# Binding the helix and loop surface of an OmpR/PhoB-type domain

A loop leucine, followed by a glycine and set between two strands, marked the binding site on this OmpR/PhoB-type domain-containing protein from Lachnospiraceae. A 69-residue minibinder was varied against it, with each design made from the best so far, called the baseline. All structures and binding effects described here were computed, and none was measured.

Target sequence: MLSVLSDEIGFEPVQSVTSPILSFPGLEIKLYQRRVLRDGEDISLTRLEYGTLAYLASSPGRVFTQEQIFEAVWDMNSDSCHSSVVNVICNLRKKIELDSKNPAYIKTLLGVGYKFGMERSGG

Starting binder: EEEFSEEEFEEFQQEFGQIVKSLEGEEQEEYMQMIQEAQDMSYDEQMKLFKKNYKKFKKLRKEYKKKQQ

Modelled complex:
């Protein structure tokens, strides 16, 4: 009964609009599944690592401060004892960058903040 | 210190922007130019720049923290 209503309403289905895959050269982020693929292989990320990656990758090229990332990704009740933004960024790079000493995805801008340094593939 | 972890670098670089904003005159301009030039540097180059200037940056941070009291 409910599935028939969803099909009949004719509004754009939330699932088709909100089931996005963020695609970049060498990296895919499947937002519904909270999965990240590096060259087609699943990468295991912690909740904070995934959240940080998804936050930055959703606005490629936009610079965010450490404070902005914290406010967007950390939950004050459950994450107050977890790793800092710096720790999360460093660990994330070790998992997704080909060379963490030459990051292509998560870029530092000295004295300014961080950005996602790739443009989306296809589009 | 000669060896710096990625975490040490990342913690400082965020504070560095605030420190530079607190400076005045030619000293501020020198470091603002460094920040601007660093935007075109690779991560490794940024880390080397930090290492090269570490004693100077530590002094700046110490003075900045005195101002914050």
């Amino acid at each position: 009964m409910l599935s028939v209503l969803s099909d009949e309403i004719g509004f754009e289905p939330v699932q088709s609009v909100t089931s996005p895959i963020l695609s970049f050269p060498g990296l895919e982020i499947k937002l519904y599944q909270r999965r990240v693929l590096r060259d087609g292989e699943d990468i295991s990320l912690t909740r904070l690592e995934y959240g940080t990656l998804a936050y930055l990758a959703s606005s490629p090229g936009r610079v965010f401060t450490q404070e902005q990332i914290f406010e967007a990704v950390w939950d004050m009740n459950s994450d107050s004892c977890h790793s800092s933004v710096v720790n999360v960024i460093c660990n994330l790079r070790k998992k997704i960058e080909l060379d963490s000493k030459n990051p292509a995805y998560i870029k530092t801008l000295l004295g300014v903040g961080y950005k996602f340094g790739m443009e989306r593939s296809g589009g | 210190e000669e060896e710096f972890s990625e975490e040490e670098f990342e913690e400082f670089q965020q504070e560095f922007g605030q420190i530079v904003k607190s400076l005045e005159g030619e000293e501020q301009e020198e470091y603002m130019q460094m920040i601007q030039e660093a935007q075109d540097m690779s991560y490794d180059e940024q880390m080397k720049l930090f290492k090269k200037n570490y004693k100077k940056f530590k002094k700046l941070r110490k003075e900045y923290k005195k101002k914050q009291q």

In the starting model, all three binder helices met the target's Leu110. Binder helix 1 also lay against a target helix bearing Val86, Cys90 and Arg93, and against the strand residues Thr108 and Tyr114.

## Helix 1 and the target helix

The first design combined F9I, E10K and Y43F. The binder's Phe9 had rested on target Leu110, and its Tyr43 on Lys101, Pro103 and Thr108. Glu10 had touched target Val86, formed a salt bridge with Arg93 and hydrogen-bonded to Thr108 and Tyr114. Predicted affinity fell sharply, and no reliable pose emerged. A lysine facing Arg93 could have been repelled, but the three effects could not be separated.

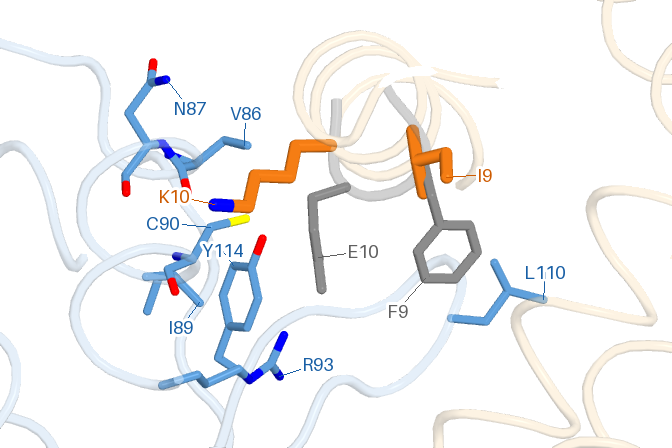
E10K and F9I are laid onto the earlier pose near target Arg93, Leu110 and Tyr114, with old side chains gray, new ones orange and target residues blue. Each close-up shows one of several predicted models, with close polar atoms joined by dashes; the text counts only contacts that most of the models share.

E11H replaced a helix 1 glutamate that lay against target Val86. The design ranked about level with the baseline and was not kept. His11 also reached target Ser83, a contact that apparently added little.

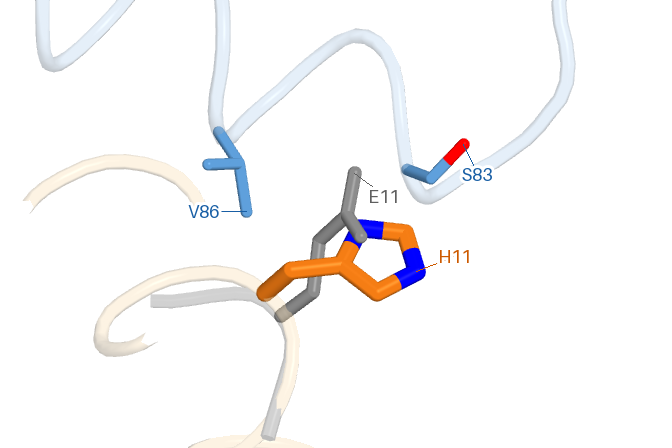
E11H is shown beside target Ser83 and Val86.

E6Y, E7D and Q14R came together on helix 1. Glu6 had grazed target Cys90, Glu7 had contacted Val86 and Cys90, and Gln14 had leaned on Gln66. The set was predicted to be severely damaging. The binder could no longer be placed with confidence, leaving no contacts to show which substitution was responsible.

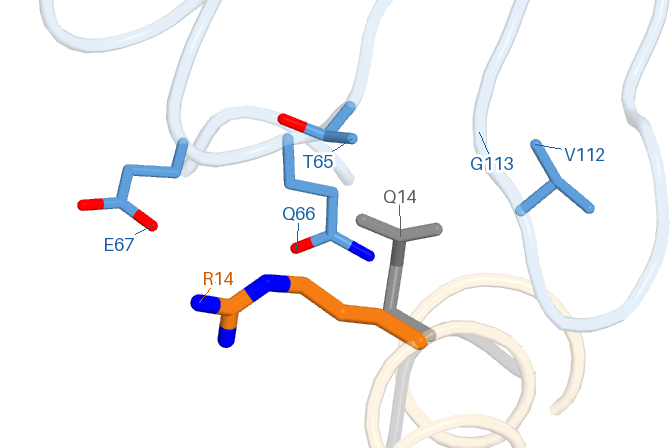
Q14R is shown near target Gln66, Glu67 and Gly113.

## Helix 3 and the proline loop

Y43L exchanged the binder tyrosine that sat against target Lys101, Pro103 and Thr108. Predicted affinity rose, and this design became the baseline. Leu43 retained only the Pro103 contact, while binder Gln39 lost its contact with target Leu109. A compact aliphatic side chain may have suited the nonpolar proline ring better than a bulky phenol, though the contacts alone did not explain the gain.

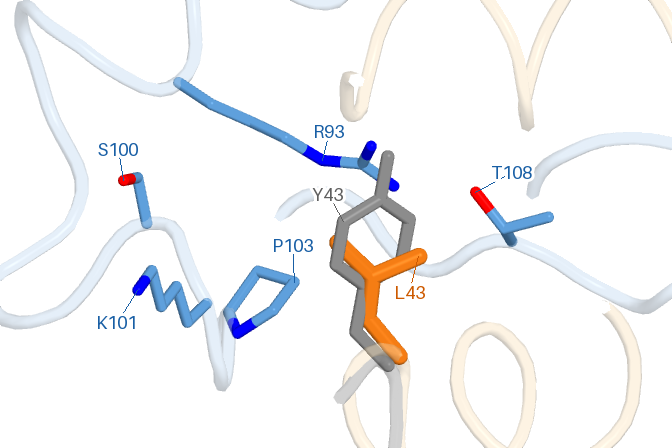
Y43L is shown with target Lys101, Pro103 and Thr108.

## Around target Val86 and Cys90

The next design carried E7Q, E11H and I35M. In the baseline, Glu7 touched target Cys90, Glu11 touched Val86, and Ile35 on helix 2 only skimmed Leu110 and Val112. It ranked lower. Gln7 gained a hydrogen bond to target Asn87, His11 stayed on Val86, Met35 settled against Leu110 and Gly111, and binder Ser42 bonded to Asn102. However, binder Gln46 lost its hydrogen bond to the Leu110 backbone, which may have outweighed those additions.

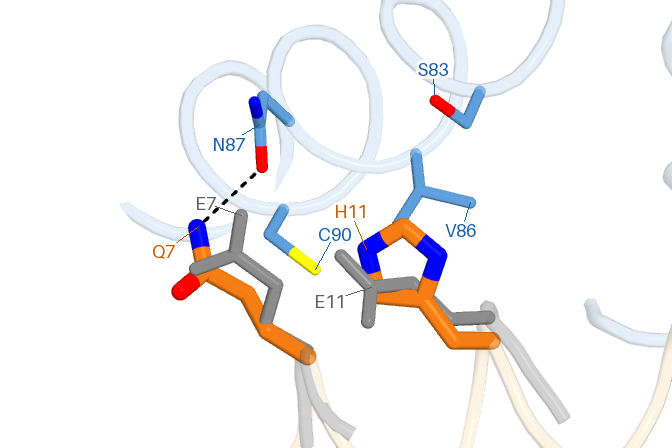
E7Q and E11H are shown along target Ser83, Val86, Asn87 and Cys90.

E7N, E10L and E11S removed three binder carboxylates: Glu7 by target Cys90, Glu11 by Val86, and Glu10 with its bonds to Arg93, Thr108 and Tyr114. The design ranked far lower and had no dependable pose. Leucine cannot make Glu10's polar bonds, a plausible cause that this combination did not isolate.

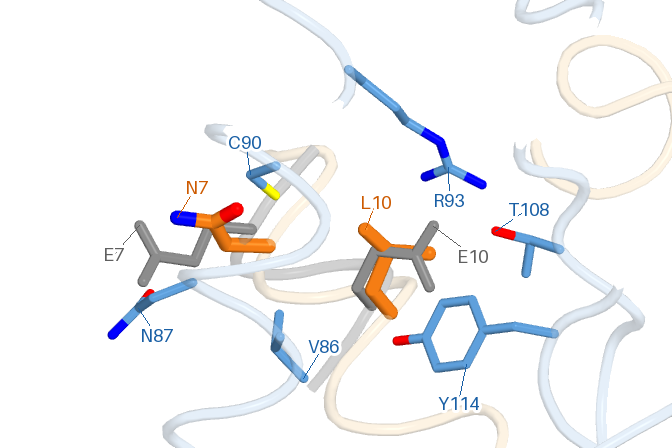
E10L and E7N are shown near target Cys90, Arg93, Thr108 and Tyr114.

## Helix 1 along the strands and leucine loop

Q13A shortened a binder glutamine that contacted target Thr108 and Leu110 and hydrogen-bonded to the Gly111 backbone through both its side chain and its main chain. The substitution was predicted to be advantageous and joined Y43L in the baseline. Ala13 kept the Leu110 contact and the main-chain bond. Binder Gln14 now reached target Gly113 and Tyr114, and Glu7 bonded to Asn87, suggesting that a small, helix-favoring residue let helix 1 fit more closely.

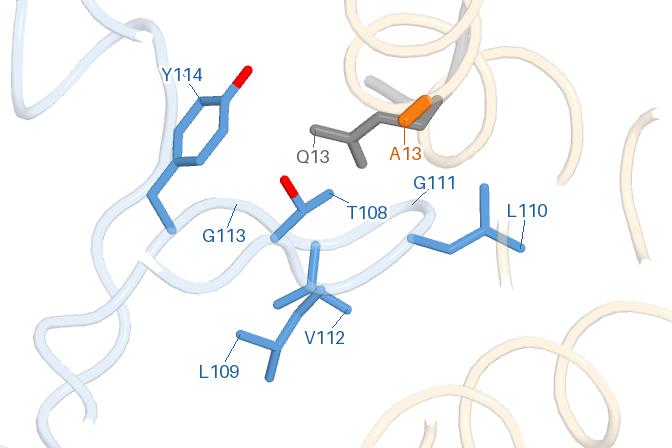
Q13A is shown against target Thr108, Leu110 and Gly111.

Farther along helix 1, Q18E added a charge at a position with no lasting target contact. Predicted affinity barely moved, and the baseline stood. Glu18 found no steady partner either, which probably explained the indifference, although the contact between binder Gln39 and target Leu109, which came and went across designs, dropped out.

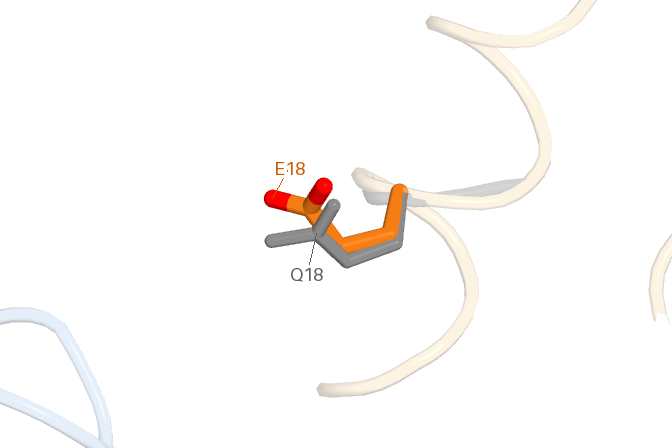
Q18E is shown with no target residue close enough to draw.

E10Q put an amide in place of the binder carboxylate that bonded to target Arg93, Thr108 and Tyr114, beside Val86 and Cys90. Predicted affinity fell steeply, and the model gave no trustworthy pose. Because glutamine is nearly the same size as glutamate, this single change pointed to the importance of the negative charge and the two hydrogen-bond-accepting oxygens.

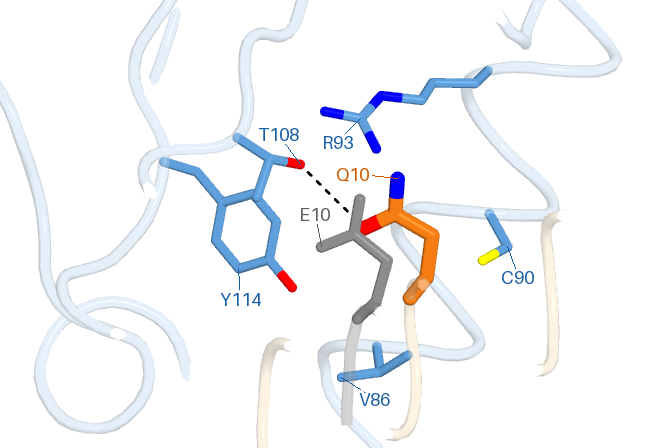
E10Q is shown among target Arg93, Thr108 and Tyr114.

E11H, Q14M and Q18E were then combined. Glu11 had touched target Val86, Gln14 had lain against Gln66, Gly113 and Tyr114, and Gln18 had no regular partner. The design ranked higher, and all three substitutions were carried forward. His11 added target Ser83, Met14 kept the glutamine's neighbors, and Glu18 remained free. Methionine may have offered a better nonpolar match to the Tyr114 ring. The other two changes had been neutral on earlier baselines, but Q14M was never tried alone, so the gain belonged to the set.

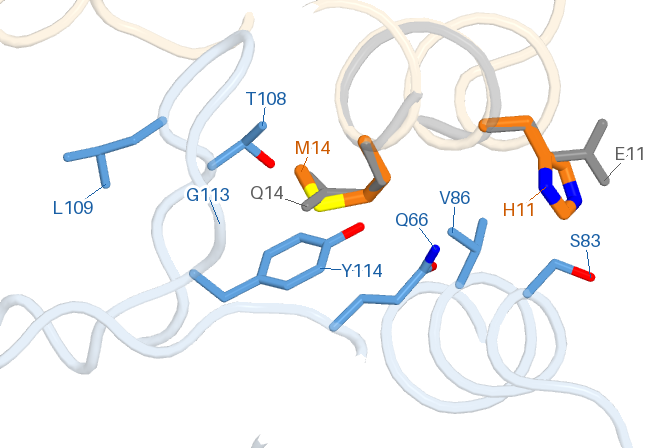
Q14M and E11H are shown with target Gln66, Ser83, Val86 and Tyr114.

F16L replaced the helix 1 aromatic ring that covered target Leu110 and Gly111. It was predicted to be highly damaging. Leu16 still met Leu110 but no longer reached Gly111. Binder Phe12 and Ala13 also lost Leu110, and Ile35 lost Gly111, although Gln39 regained Leu109. The broad ring therefore seemed to support a whole hydrophobic cluster around the loop.

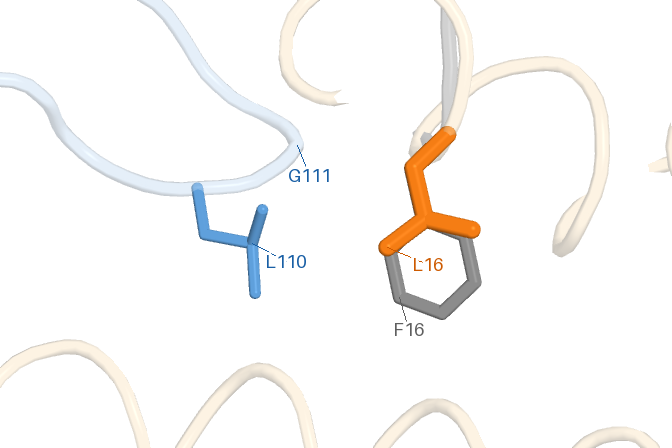
F16L is shown beside target Leu110 and Gly111.

## Polar contacts and the rim

E7Q, now alone, neutralized the binder glutamate resting on target Cys90. It was predicted to be tolerated, without a gain, and was not retained. Gln7 kept that contact and hydrogen-bonded to target Asn87, perhaps merely replacing a bond to water.

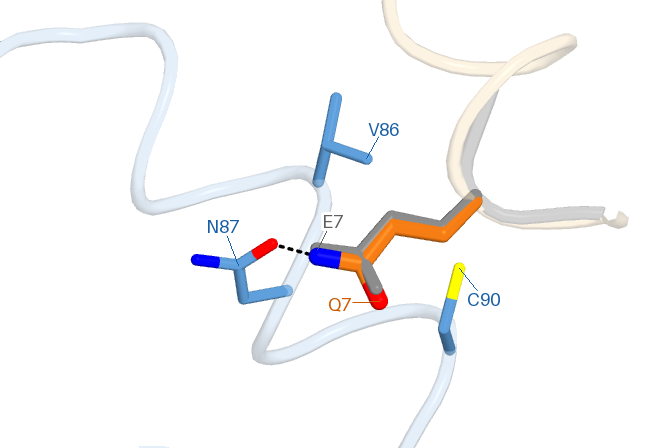
E7Q is shown near target Val86, Asn87 and Cys90.

Another design joined E7Q with E10G and D44S. Glu7 had touched target Cys90, Glu10 had bonded to Arg93, Thr108 and Tyr114, and Asp44 on helix 3 had brushed Lys101. Predicted affinity fell, though a pose survived. Gly10 made only faint contact with target Val86 and Tyr114, and binder Ile35 lost Gly111. Gln7 bonded to Asn87, and Ser44 formed a main-chain hydrogen bond with Lys101. The new bonds probably could not make up for the missing carboxylate. Why this design suffered less than E10Q remained unclear.

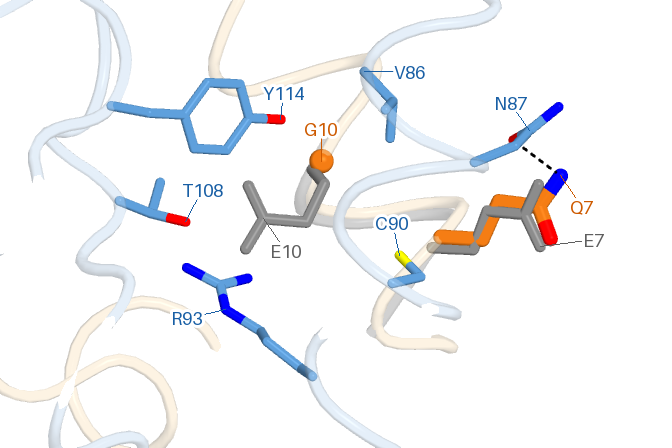
E10G and E7Q are shown with target Asn87, Arg93 and Tyr114.

D44S by itself changed the binder aspartate at the edge of target Lys101. The ranking was essentially unchanged, so Asp44 stayed. Ser44 made equally slight contact, without the main-chain bond seen in the combination, suggesting a position of little influence.

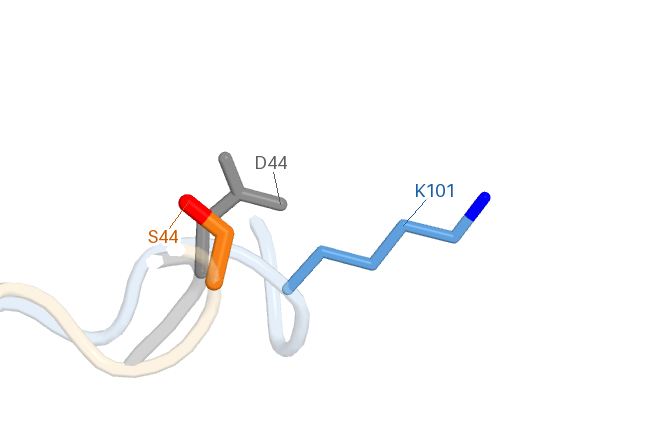
D44S is shown next to target Lys101.

On helix 2, Q39E altered a glutamine that only just reached target Leu109 and Val112. Predicted affinity held steady, and the baseline was kept. Glu39 merely grazed Leu109, with no evident partner for its charge.

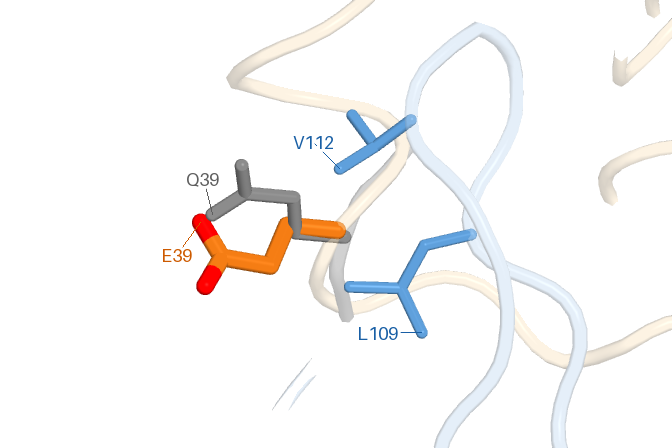
Q39E is shown near target Leu109 and Val112.

E6D shortened a binder glutamate that by now lay on target Cys90 and formed a salt bridge with Arg93. The design ranked alongside the baseline and was set aside. Asp6 paired with target Lys101 instead, so one ion pair may have compensated for the other.

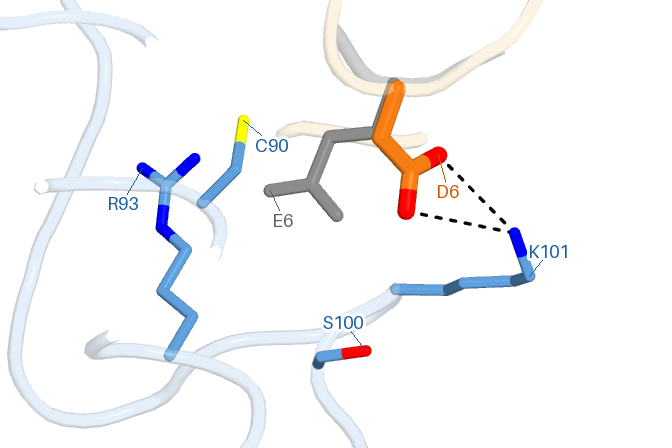
E6D is shown with target Cys90, Arg93 and Lys101.

## Helix 1 opposite target Gly111 and Arg93

G17Q introduced a side chain where the binder's glycine came just within reach of target Gly111. The design ranked far lower. Gln17 pressed against Gly111, and no other contact changes accounted for the drop. Two facing glycines can allow backbones to approach closely, so the added bulk may have crowded the loop.

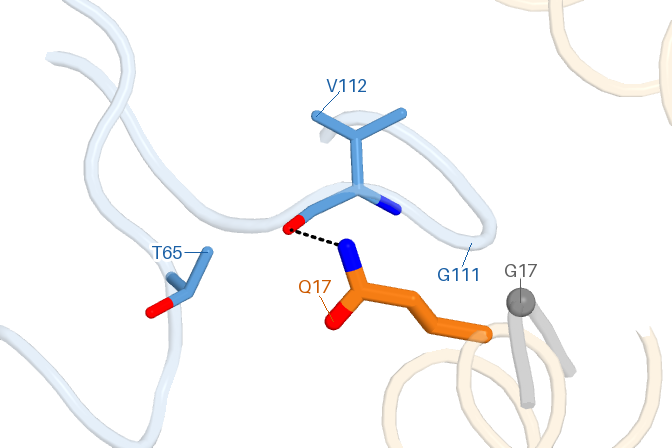
G17Q is shown near target Thr65, Gly111 and Val112.

E10D took one methylene from the binder glutamate that touched target Val86 and bonded to Arg93, Thr108 and Tyr114. The substitution was predicted to be tolerated but did not displace the baseline. Asp10 preserved all those interactions, while binder Glu6 traded its Arg93 salt bridge for a hydrogen bond to Ser100. The carboxylate appeared to matter more than the length of the chain carrying it.

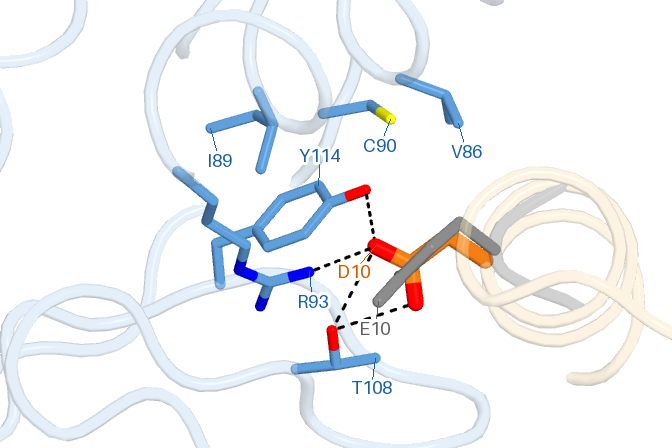
E10D is shown among target Val86, Arg93, Thr108 and Tyr114.

E6A removed the other binder acid paired with target Arg93, which also touched Cys90. Predicted affinity stayed about the same, and Glu6 remained in the baseline. Ala6 had no salt bridge and scarcely reached Cys90, implying that this ion pair was dispensable while Glu10 was present.

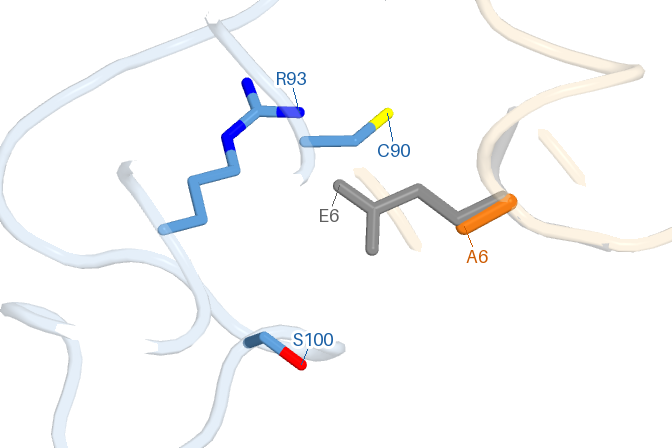
E6A is shown beside target Cys90, Arg93 and Ser100.

## The whole interface

The best design carried E11H, Q13A, Q14M, Q18E and Y43L. It ranked far higher than the start, and its interface was predicted with confidence.

Final binder: EEEFSEEEFEHFAMEFGEIVKSLEGEEQEEYMQMIQEAQDMSLDEQMKLFKKNYKKFKKLRKEYKKKQQ

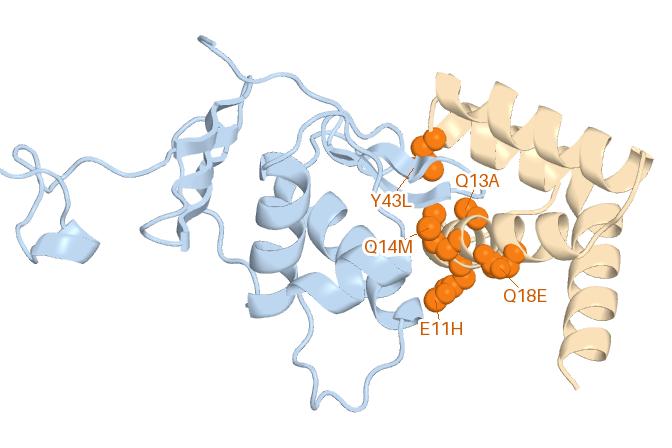
The final complex is shown with the target pale blue, the binder pale orange and the side chains that differ from the start as orange spheres.

The predictions favored a carboxylate, either glutamate or aspartate, at binder position 10 to engage target Arg93, Thr108 and Tyr114. They also favored Phe16 over the target's Leu110 and Gly111. Binder Phe9, Phe12, Ile35 and Ala38 completed that nonpolar cluster, and Gln46 bonded to the target backbone, though none of these five was varied alone. Alanine was preferred to glutamine at binder position 13, and leucine to tyrosine at 43, beside target Pro103. Met14 was favored as part of a set with His11 and Glu18.

The changes to avoid, as modelled, were removing the charge at binder position 10, trading the ring at 16 for leucine, and giving Gly17 a bulky side chain. Binder positions 6, 7, 11, 18, 39 and 44 accepted the single substitutions tried, but new polar contacts at this rim did not by themselves raise predicted affinity.